# Substitutions in a minibinder against a bacterial DUF3764 protein

The surface covered on the target, a bacterial DUF3764 domain-containing protein, spanned a methionine-rich helical face, neighbouring strands and a polar loop. The binder was a helical miniprotein of 91 residues.

Target sequence: MRLLMNAELSKTYADWKKVYDGHKWARDEANMKEILVGWCEEDQRIHVCFEVESMEVMEKFMEKHAEVIASSGHKQETTVVKILSDS

Starting binder: SDVERFERNREGVLRVLEAAEYILSIRPEPDPGAERQIRDIRRMVRRLDRYVERARRAGIDLAEPRTMRRIKRAMTRIMENAFALMFNLMF

Folding the sequences together gives this model.
């Protein structure tokens, strides 16, 4: 399934992106495939789209990597999630 | 099939709700916001289950495009709320 997410940052996009890029090994381990990553100037939010096998995979990823995600400046409480249908 | 995917997604939501309830049960302080989110999601699942049960009793094939479109919309909304719950509980 494809998760389309957007959220506020407490840091600059450049600072967030550095942590995000350094965390690719964790996404690879979880078989999470990046589709899109970017910063939207209009809404002042990151926009990220992943392919992930299941909700369980995403749940476990967030639990395991909570500290890294928090340190990136991702304001997790501001996150909006949409699930894109692939069929 | 779409029906099999619906059943797997529904099962996945129930597992997320169980995990969320467990997390709340081991926390020293209550989280009324998260408890309300769980209740709301369970209510949406129950409402969808009643719709599916009525459709089956009426002899409607759940794979029928109009019926399946309704199921997919409801499941998508339910799953989006389940992810929002998990993001709230990571802190």
């Amino acid at each position: 399934m494809r998760l389309l997410m957007n959220a506020e940052l407490s840091k600059t996009y450049a600072d967030w992106k550095k942590v995000y890029d350094g965390h690719k090994w964790a996404r690879d381990e979880a078989n999470m495939k990046e589709i899109l990553v970017g910063w939207c100037e209009e809404d002042q939010r990151i926009h990220v789209c992943f392919e992930v096998e299941s909700m369980e995979v995403m749940e476990k990823f967030m639990e395991k990597h909570a500290e890294v995600i928090a340190s990136s400046g991702h304001k997790q409480e501001t996150t909006v999630v949409k699930i894109l249908s692939d069929s | 099939s779409d029906v099999e995917r619906f059943e797997r997604n529904r099962e996945g939501v129930l597992r997320v709700l169980e995990a969320a309830e467990y997390i709340l049960s081991i926390r020293p302080e209550p989280d009324p916001g998260a408890e309300r989110q769980i209740r709301d999601i369970r209510r949406m699942v129950r409402r969808l289950d009643r719709y599916v049960e009525r459709a089956r009793r009426a002899g409607i094939d759940l794979a029928e495009p109009r019926t399946m479109r309704r199921i997919k919309r409801a499941m998508t909304r339910i799953m989006e709320n389940a992810f929002a719950l998990m993001f709230n509980l990571m802190f």

All structures and binding effects described here were computed, not measured. Each candidate was made from the best design so far, called the reference, and compared with it.

## Candidate 1: E to W at position 80, F to V at position 83

Both residues lay in binder helix 3, with unknown contacts because the starting design had no reliable placement on the target. The pair was predicted to weaken binding. Placement stayed uncertain, leaving the cause unclear.

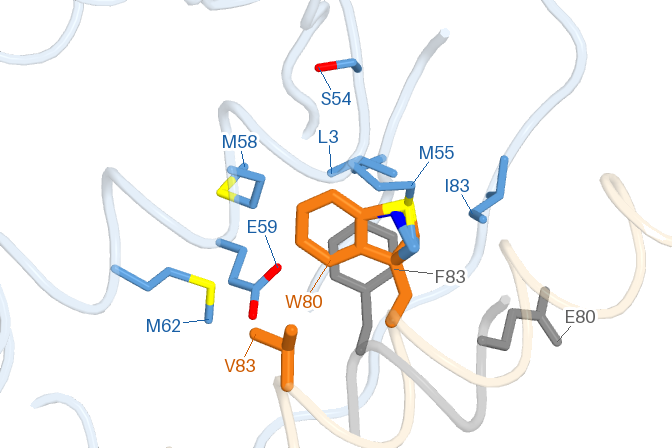
Binder W80 and V83 are shown near target L3, M55 and I83, with old side chains gray, new ones orange and target residues blue. The close-ups each come from a single predicted structure, whose polar contacts are dashed; the text goes by what most predictions agree on, which may be fewer bonds.

## Candidate 2: E to R at position 80, F to V at position 83, F to I at position 87

These helix 3 residues had no established partners. Predicted affinity was lower, and no dependable structure showed why.

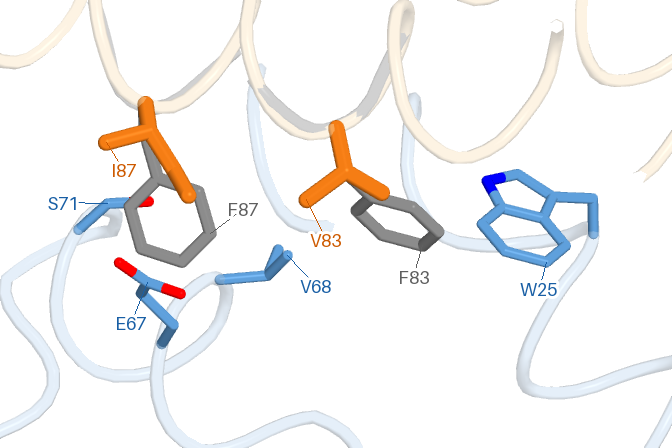
Binder V83 and I87 appear with target W25, E67 and V68, the old binder overlaid on the new pose.

## Candidate 3: V to K at position 16, F to H at position 87, F to L at position 91

The replaced residues, in binder helix 1, helix 3 and the tail, also lacked assignable contacts. This candidate was expected to be a weaker binder. Losing hydrophobic surface may have mattered, but the complex remained unresolved.

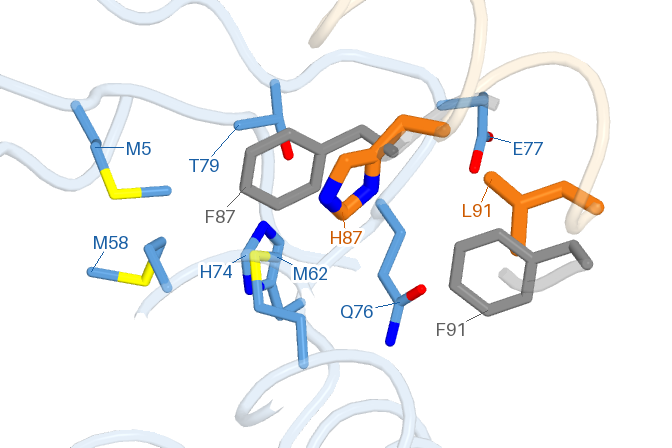
Binder H87 and L91 are drawn with target M5, M58, M62 and H74.

## Candidate 4: M to Q at position 79, F to Y at position 83

Neither helix 3 residue had known contacts. The pair was predicted to be advantageous, and this became the reference.

The binder now adopted a defined position. Its Q79 rested on target M55, while Y83 lay against target M1, L3, M55, M58, V81 and I83 and hydrogen-bonded to the M55 backbone. Either substitution could have helped seat the helix.

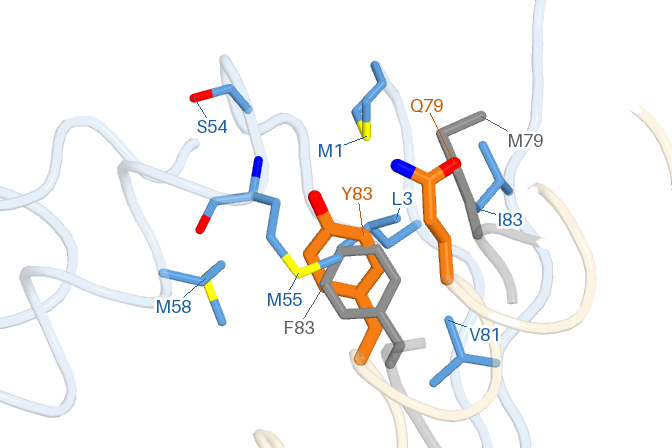
Binder Q79 and Y83 are shown with target M1, L3, M55 and M58.

## Candidate 5: G to V at position 12, A to N at position 84

Binder G12, in helix 1, grazed target M55, and A84, in helix 3, sat against target T79 and V81. The pair was predicted to be severely damaging. No reliable placement remained, perhaps because one of the larger side chains did not fit.

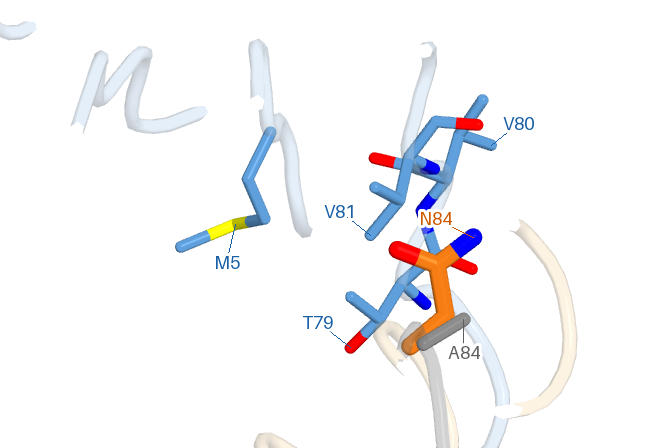
Binder N84 is overlaid on the reference pose beside target T79 and V81.

## Candidate 6: R to M at position 27, A to N at position 84

Binder loop residue R27 touched target A70, while A84 met target T79 and V81. Predicted affinity was far lower, and placement became uncertain. The recurrence of N84 suggested that a polar amide suited this strand contact poorly, though M27 could have contributed.

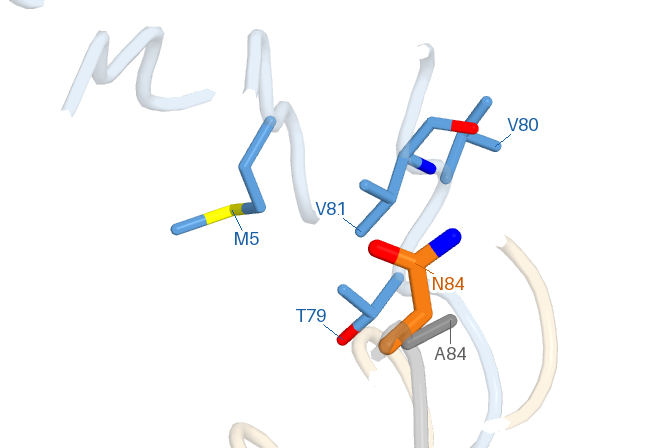
Binder N84 appears on the reference pose with target M5, T79 and V81.

## Candidate 7: G to R at position 33

G33, in binder helix 2, only brushed target E77. The substitution was predicted to weaken binding. The binder lost its defined position, which so slight a contact did not explain.

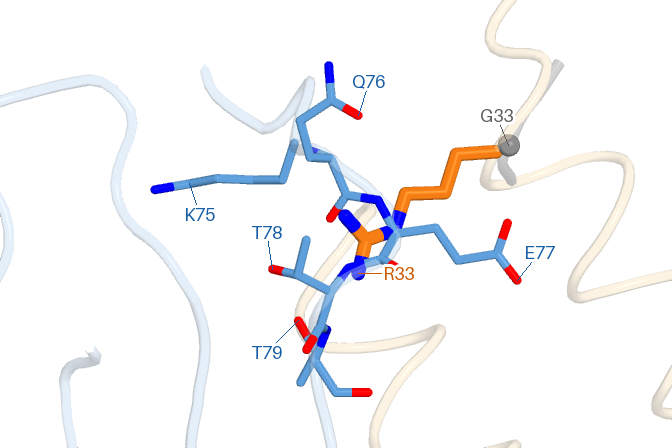
Binder R33 is superimposed on the reference pose near target K75 and E77.

## Candidate 8: N to D at position 88

N88, in binder helix 3, lightly touched target K75, Q76, E77 and T79. The candidate was expected to be a much weaker binder. No dependable complex emerged. Aspartate lacks the amide's hydrogen-bond donor and would put negative charge near target E77, both plausible penalties.

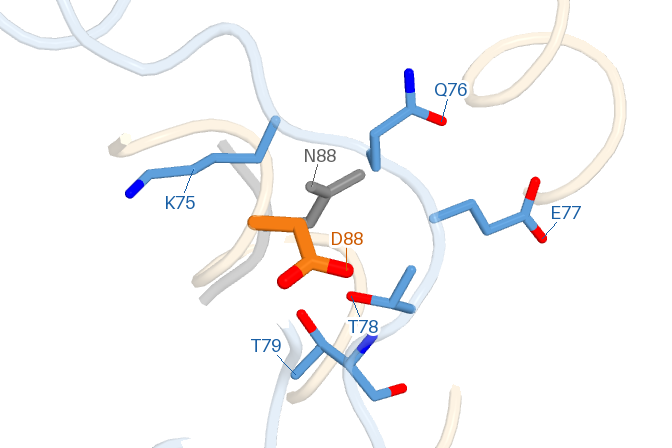
Binder D88 is laid on the reference pose beside target Q76, E77 and T79.

## Candidate 9: M to N at position 86

M86, in binder helix 3, nestled against target M58 and M62. The substitution was predicted to be highly damaging. Placement became unreliable, probably because short, polar asparagine could not replace a flexible hydrophobic chain against two methionines.

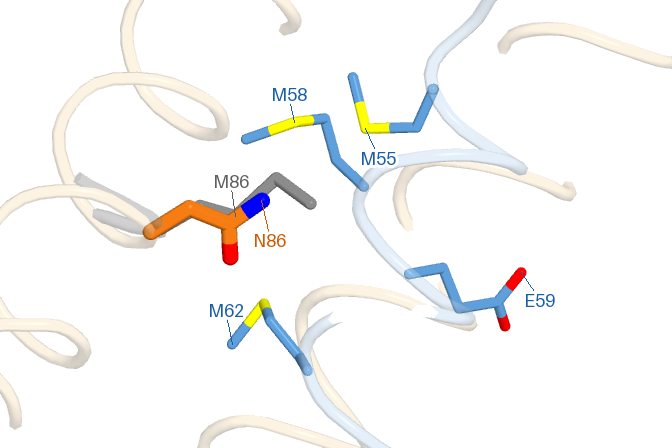
Binder N86 is overlaid on the reference pose with target M58 and M62.

## Candidate 10: G to V at position 12

Binder G12 made only marginal contact with target M55. Valine was predicted to strengthen binding greatly and was carried forward.

V12 pressed against target M55 and E56, and binder F91 gained contact with target M32. Valine likely filled space that glycine left empty. This also pointed to N84 as the liability in candidate 5.

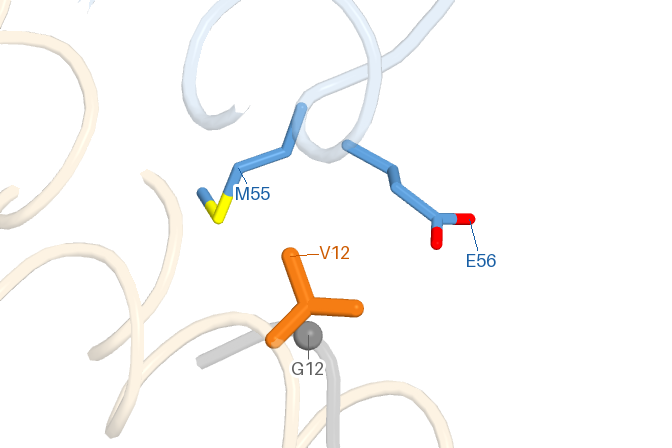
Binder V12 is shown beside target M55 and E56.

## Candidate 11: E to R at position 80, Y to L at position 83

Binder E80 lay along target V81, K82 and I83, forming a salt bridge with K82 and a hydrogen bond to the I83 backbone. Binder Y83 covered the hydrophobic patch around target L3 and M55. Predicted affinity was much lower. The complex was no longer well defined, possibly because arginine put a positive charge against target K82.

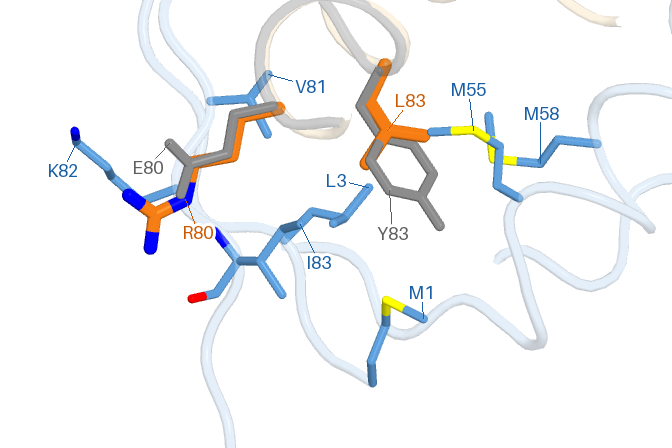
Binder R80 and L83 appear on the reference pose with target M55, K82 and I83.

## Candidate 12: Y to L at position 83

Binder Y83 occupied that hydrophobic patch and hydrogen-bonded to the target M55 backbone. Leucine was predicted to be tolerated, with little change, and the reference kept tyrosine.

L83 lost the hydrogen bond and target M1 but retained the other contacts, while binder R27 gained a hydrogen bond to the target H74 backbone. Hydrophobic coverage seemed to matter more than the hydroxyl, and R80 became the likely cause of candidate 11's decline.

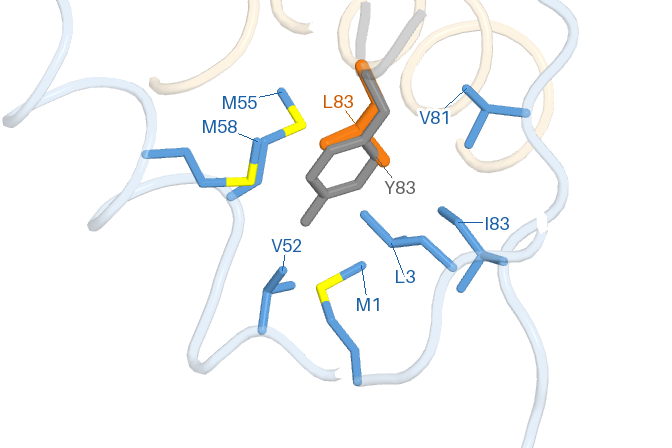
Binder L83 is drawn among target L3, M55, M58 and V81.

## Candidate 13: I to V at position 23, E to R at position 80, A to E at position 82

I23, in binder helix 1, contacted target M62, A66, I69 and A70. Binder E80 paired with target K82, and binder A82 touched target M55. The trio was predicted to weaken binding sharply, leaving no trustworthy placement. R80 was already suspect, though a shorter side chain at 23 or a charge against methionine could have added to the cost.

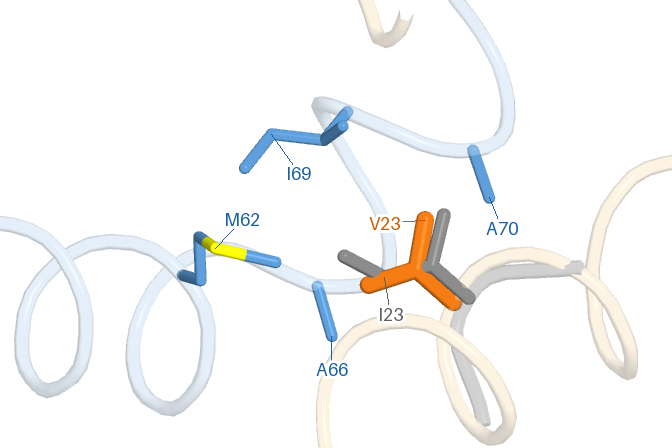
Binder V23 is superimposed on the reference pose near target M62, A66, I69 and A70.

## Candidate 14: I to L at position 26, Y to F at position 83, L to Y at position 89

I26, in binder helix 1, touched target E67 and A70, and Y83 covered the patch around target M55. L89, in binder helix 3, skimmed target M62, I69, S72 and H74. Predicted affinity was higher, and all three substitutions entered the reference.

L26 and F83 kept their predecessors' packing partners, although F83 lacked the hydrogen bond. Y89 lay against target K75 and E77. Binder R27 gained contact with target G73 and a hydrogen bond to the H74 backbone, and binder D31 formed a salt bridge with target K75. Binder M90 and F91 lost target F61 and R27, respectively. Closer engagement of the target loop may explain the gain, but no substitution was isolated.

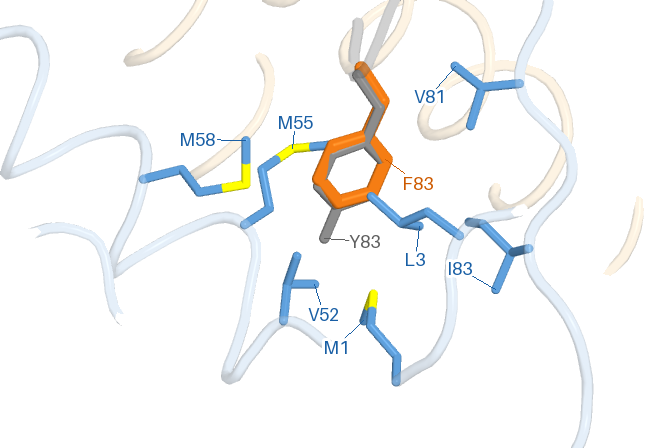
Binder F83 is shown with target M1, L3, M55 and M58.

## Candidate 15: R to K at position 27, E to S at position 80, M to Q at position 86

Binder R27 hydrogen-bonded to the backbones of target I69, A70 and H74. Binder E80 paired with target K82, and M86 touched target M55, M58 and M62. The combination was predicted to be very damaging.

K27 kept only its contact with target A70, S80 scarcely reached the strand, and the salt bridges to target K82 and K75 disappeared. Q86 still met target M58 and M62 and hydrogen-bonded to the M55 backbone. The lost polar anchors were a likely cause, though their shares could not be separated.

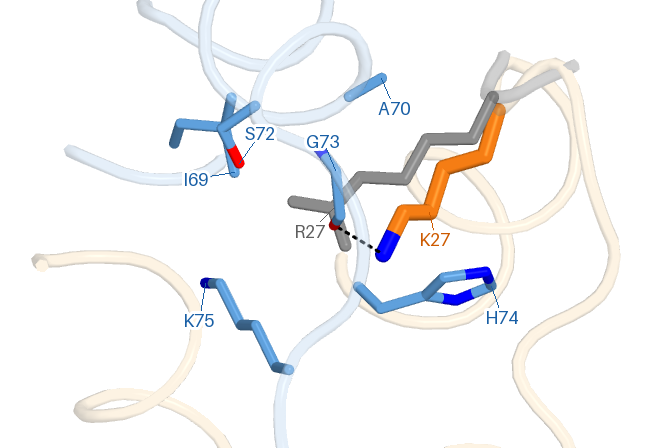
Binder K27 is drawn beside target I69, A70 and H74.

## Candidate 16: I to M at position 23, F to N at position 87

Binder I23 rested on target M62, A66, I69 and A70. Binder F87 reached target L3, M5, M32, F50, M58, T79 and V81, and its backbone hydrogen-bonded to target H74. This candidate was expected to be a far weaker binder. It had no reliable placement, plausibly because asparagine left a hydrophobic pocket unfilled, although M23 may also have interfered.

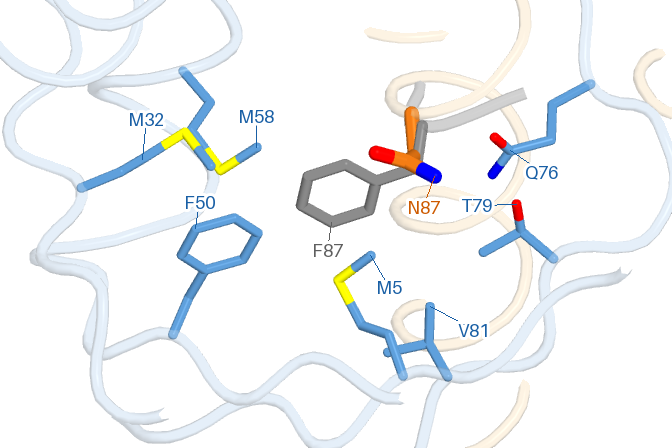
Binder N87 is overlaid on the reference pose among target M5, M32, F50 and M58.

## Candidate 17: A to D at position 20, A to Q at position 84, N to Y at position 88

A20, in binder helix 1, grazed target M62, and A84 now only brushed target T79 and V81. Binder N88 hydrogen-bonded along the target backbone from Q76 to T79, and to the T79 side chain. Predicted affinity was far lower.

The binder shifted, and its helix 1 lost packing against target M55 and E59, despite new helix 3 contacts. D20 sat near the like-charged target E59, Q84 had no steady partner, and Y88 kept only contact with target E77. Repulsion and lost hydrogen bonds were both plausible causes.

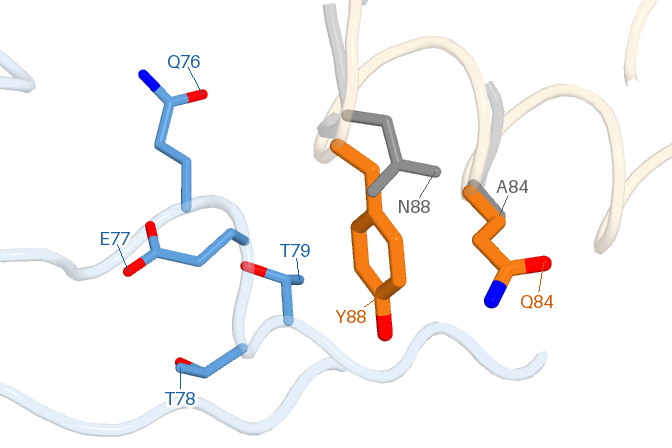
Binder Q84 and Y88 appear with target Q76 to T79, the old binder overlaid on the new pose.

## The resulting design

Candidate 14 was the best overall and was expected to be a far stronger binder than the start.

Final binder: SDVERFERNREVVLRVLEAAEYILSLRPEPDPGAERQIRDIRRMVRRLDRYVERARRAGIDLAEPRTMRRIKRAMTRIQENAFALMFNYMF

It carried G to V at position 12, I to L at position 26, M to Q at position 79 and L to Y at position 89. Position 83 had returned to phenylalanine.

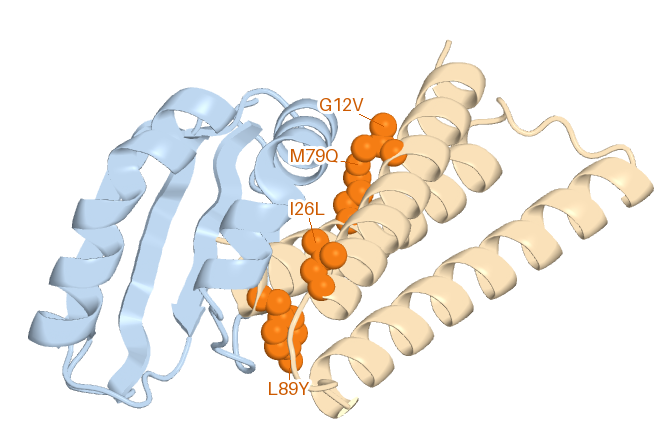
The final complex is shown with the target pale blue, the binder pale orange and side chains differing from the start as orange spheres.

## What the target wanted from a binder

The predictions favored a hydrophobic centre, with binder F83, M86 and F87 against the target's methionines and strands, flanked by V12 and I23. Valine at 12 was the clearest single gain, and position 83 accepted tyrosine, phenylalanine or leucine.

Around that centre, they favored specific polar partners: acidic E80 facing target K82, and hydrogen-bond donors R27 and N88 along the backbone in and around the target loop. L26, Q79 and Y89 were supported only in combinations.

They disfavored asparagine at binder position 86, aspartate at 88, arginine at 33 and, by inference, arginine at 80 and an amide replacing the small A84. Every candidate that replaced F87 or R27 also had lower predicted affinity, though each carried other substitutions.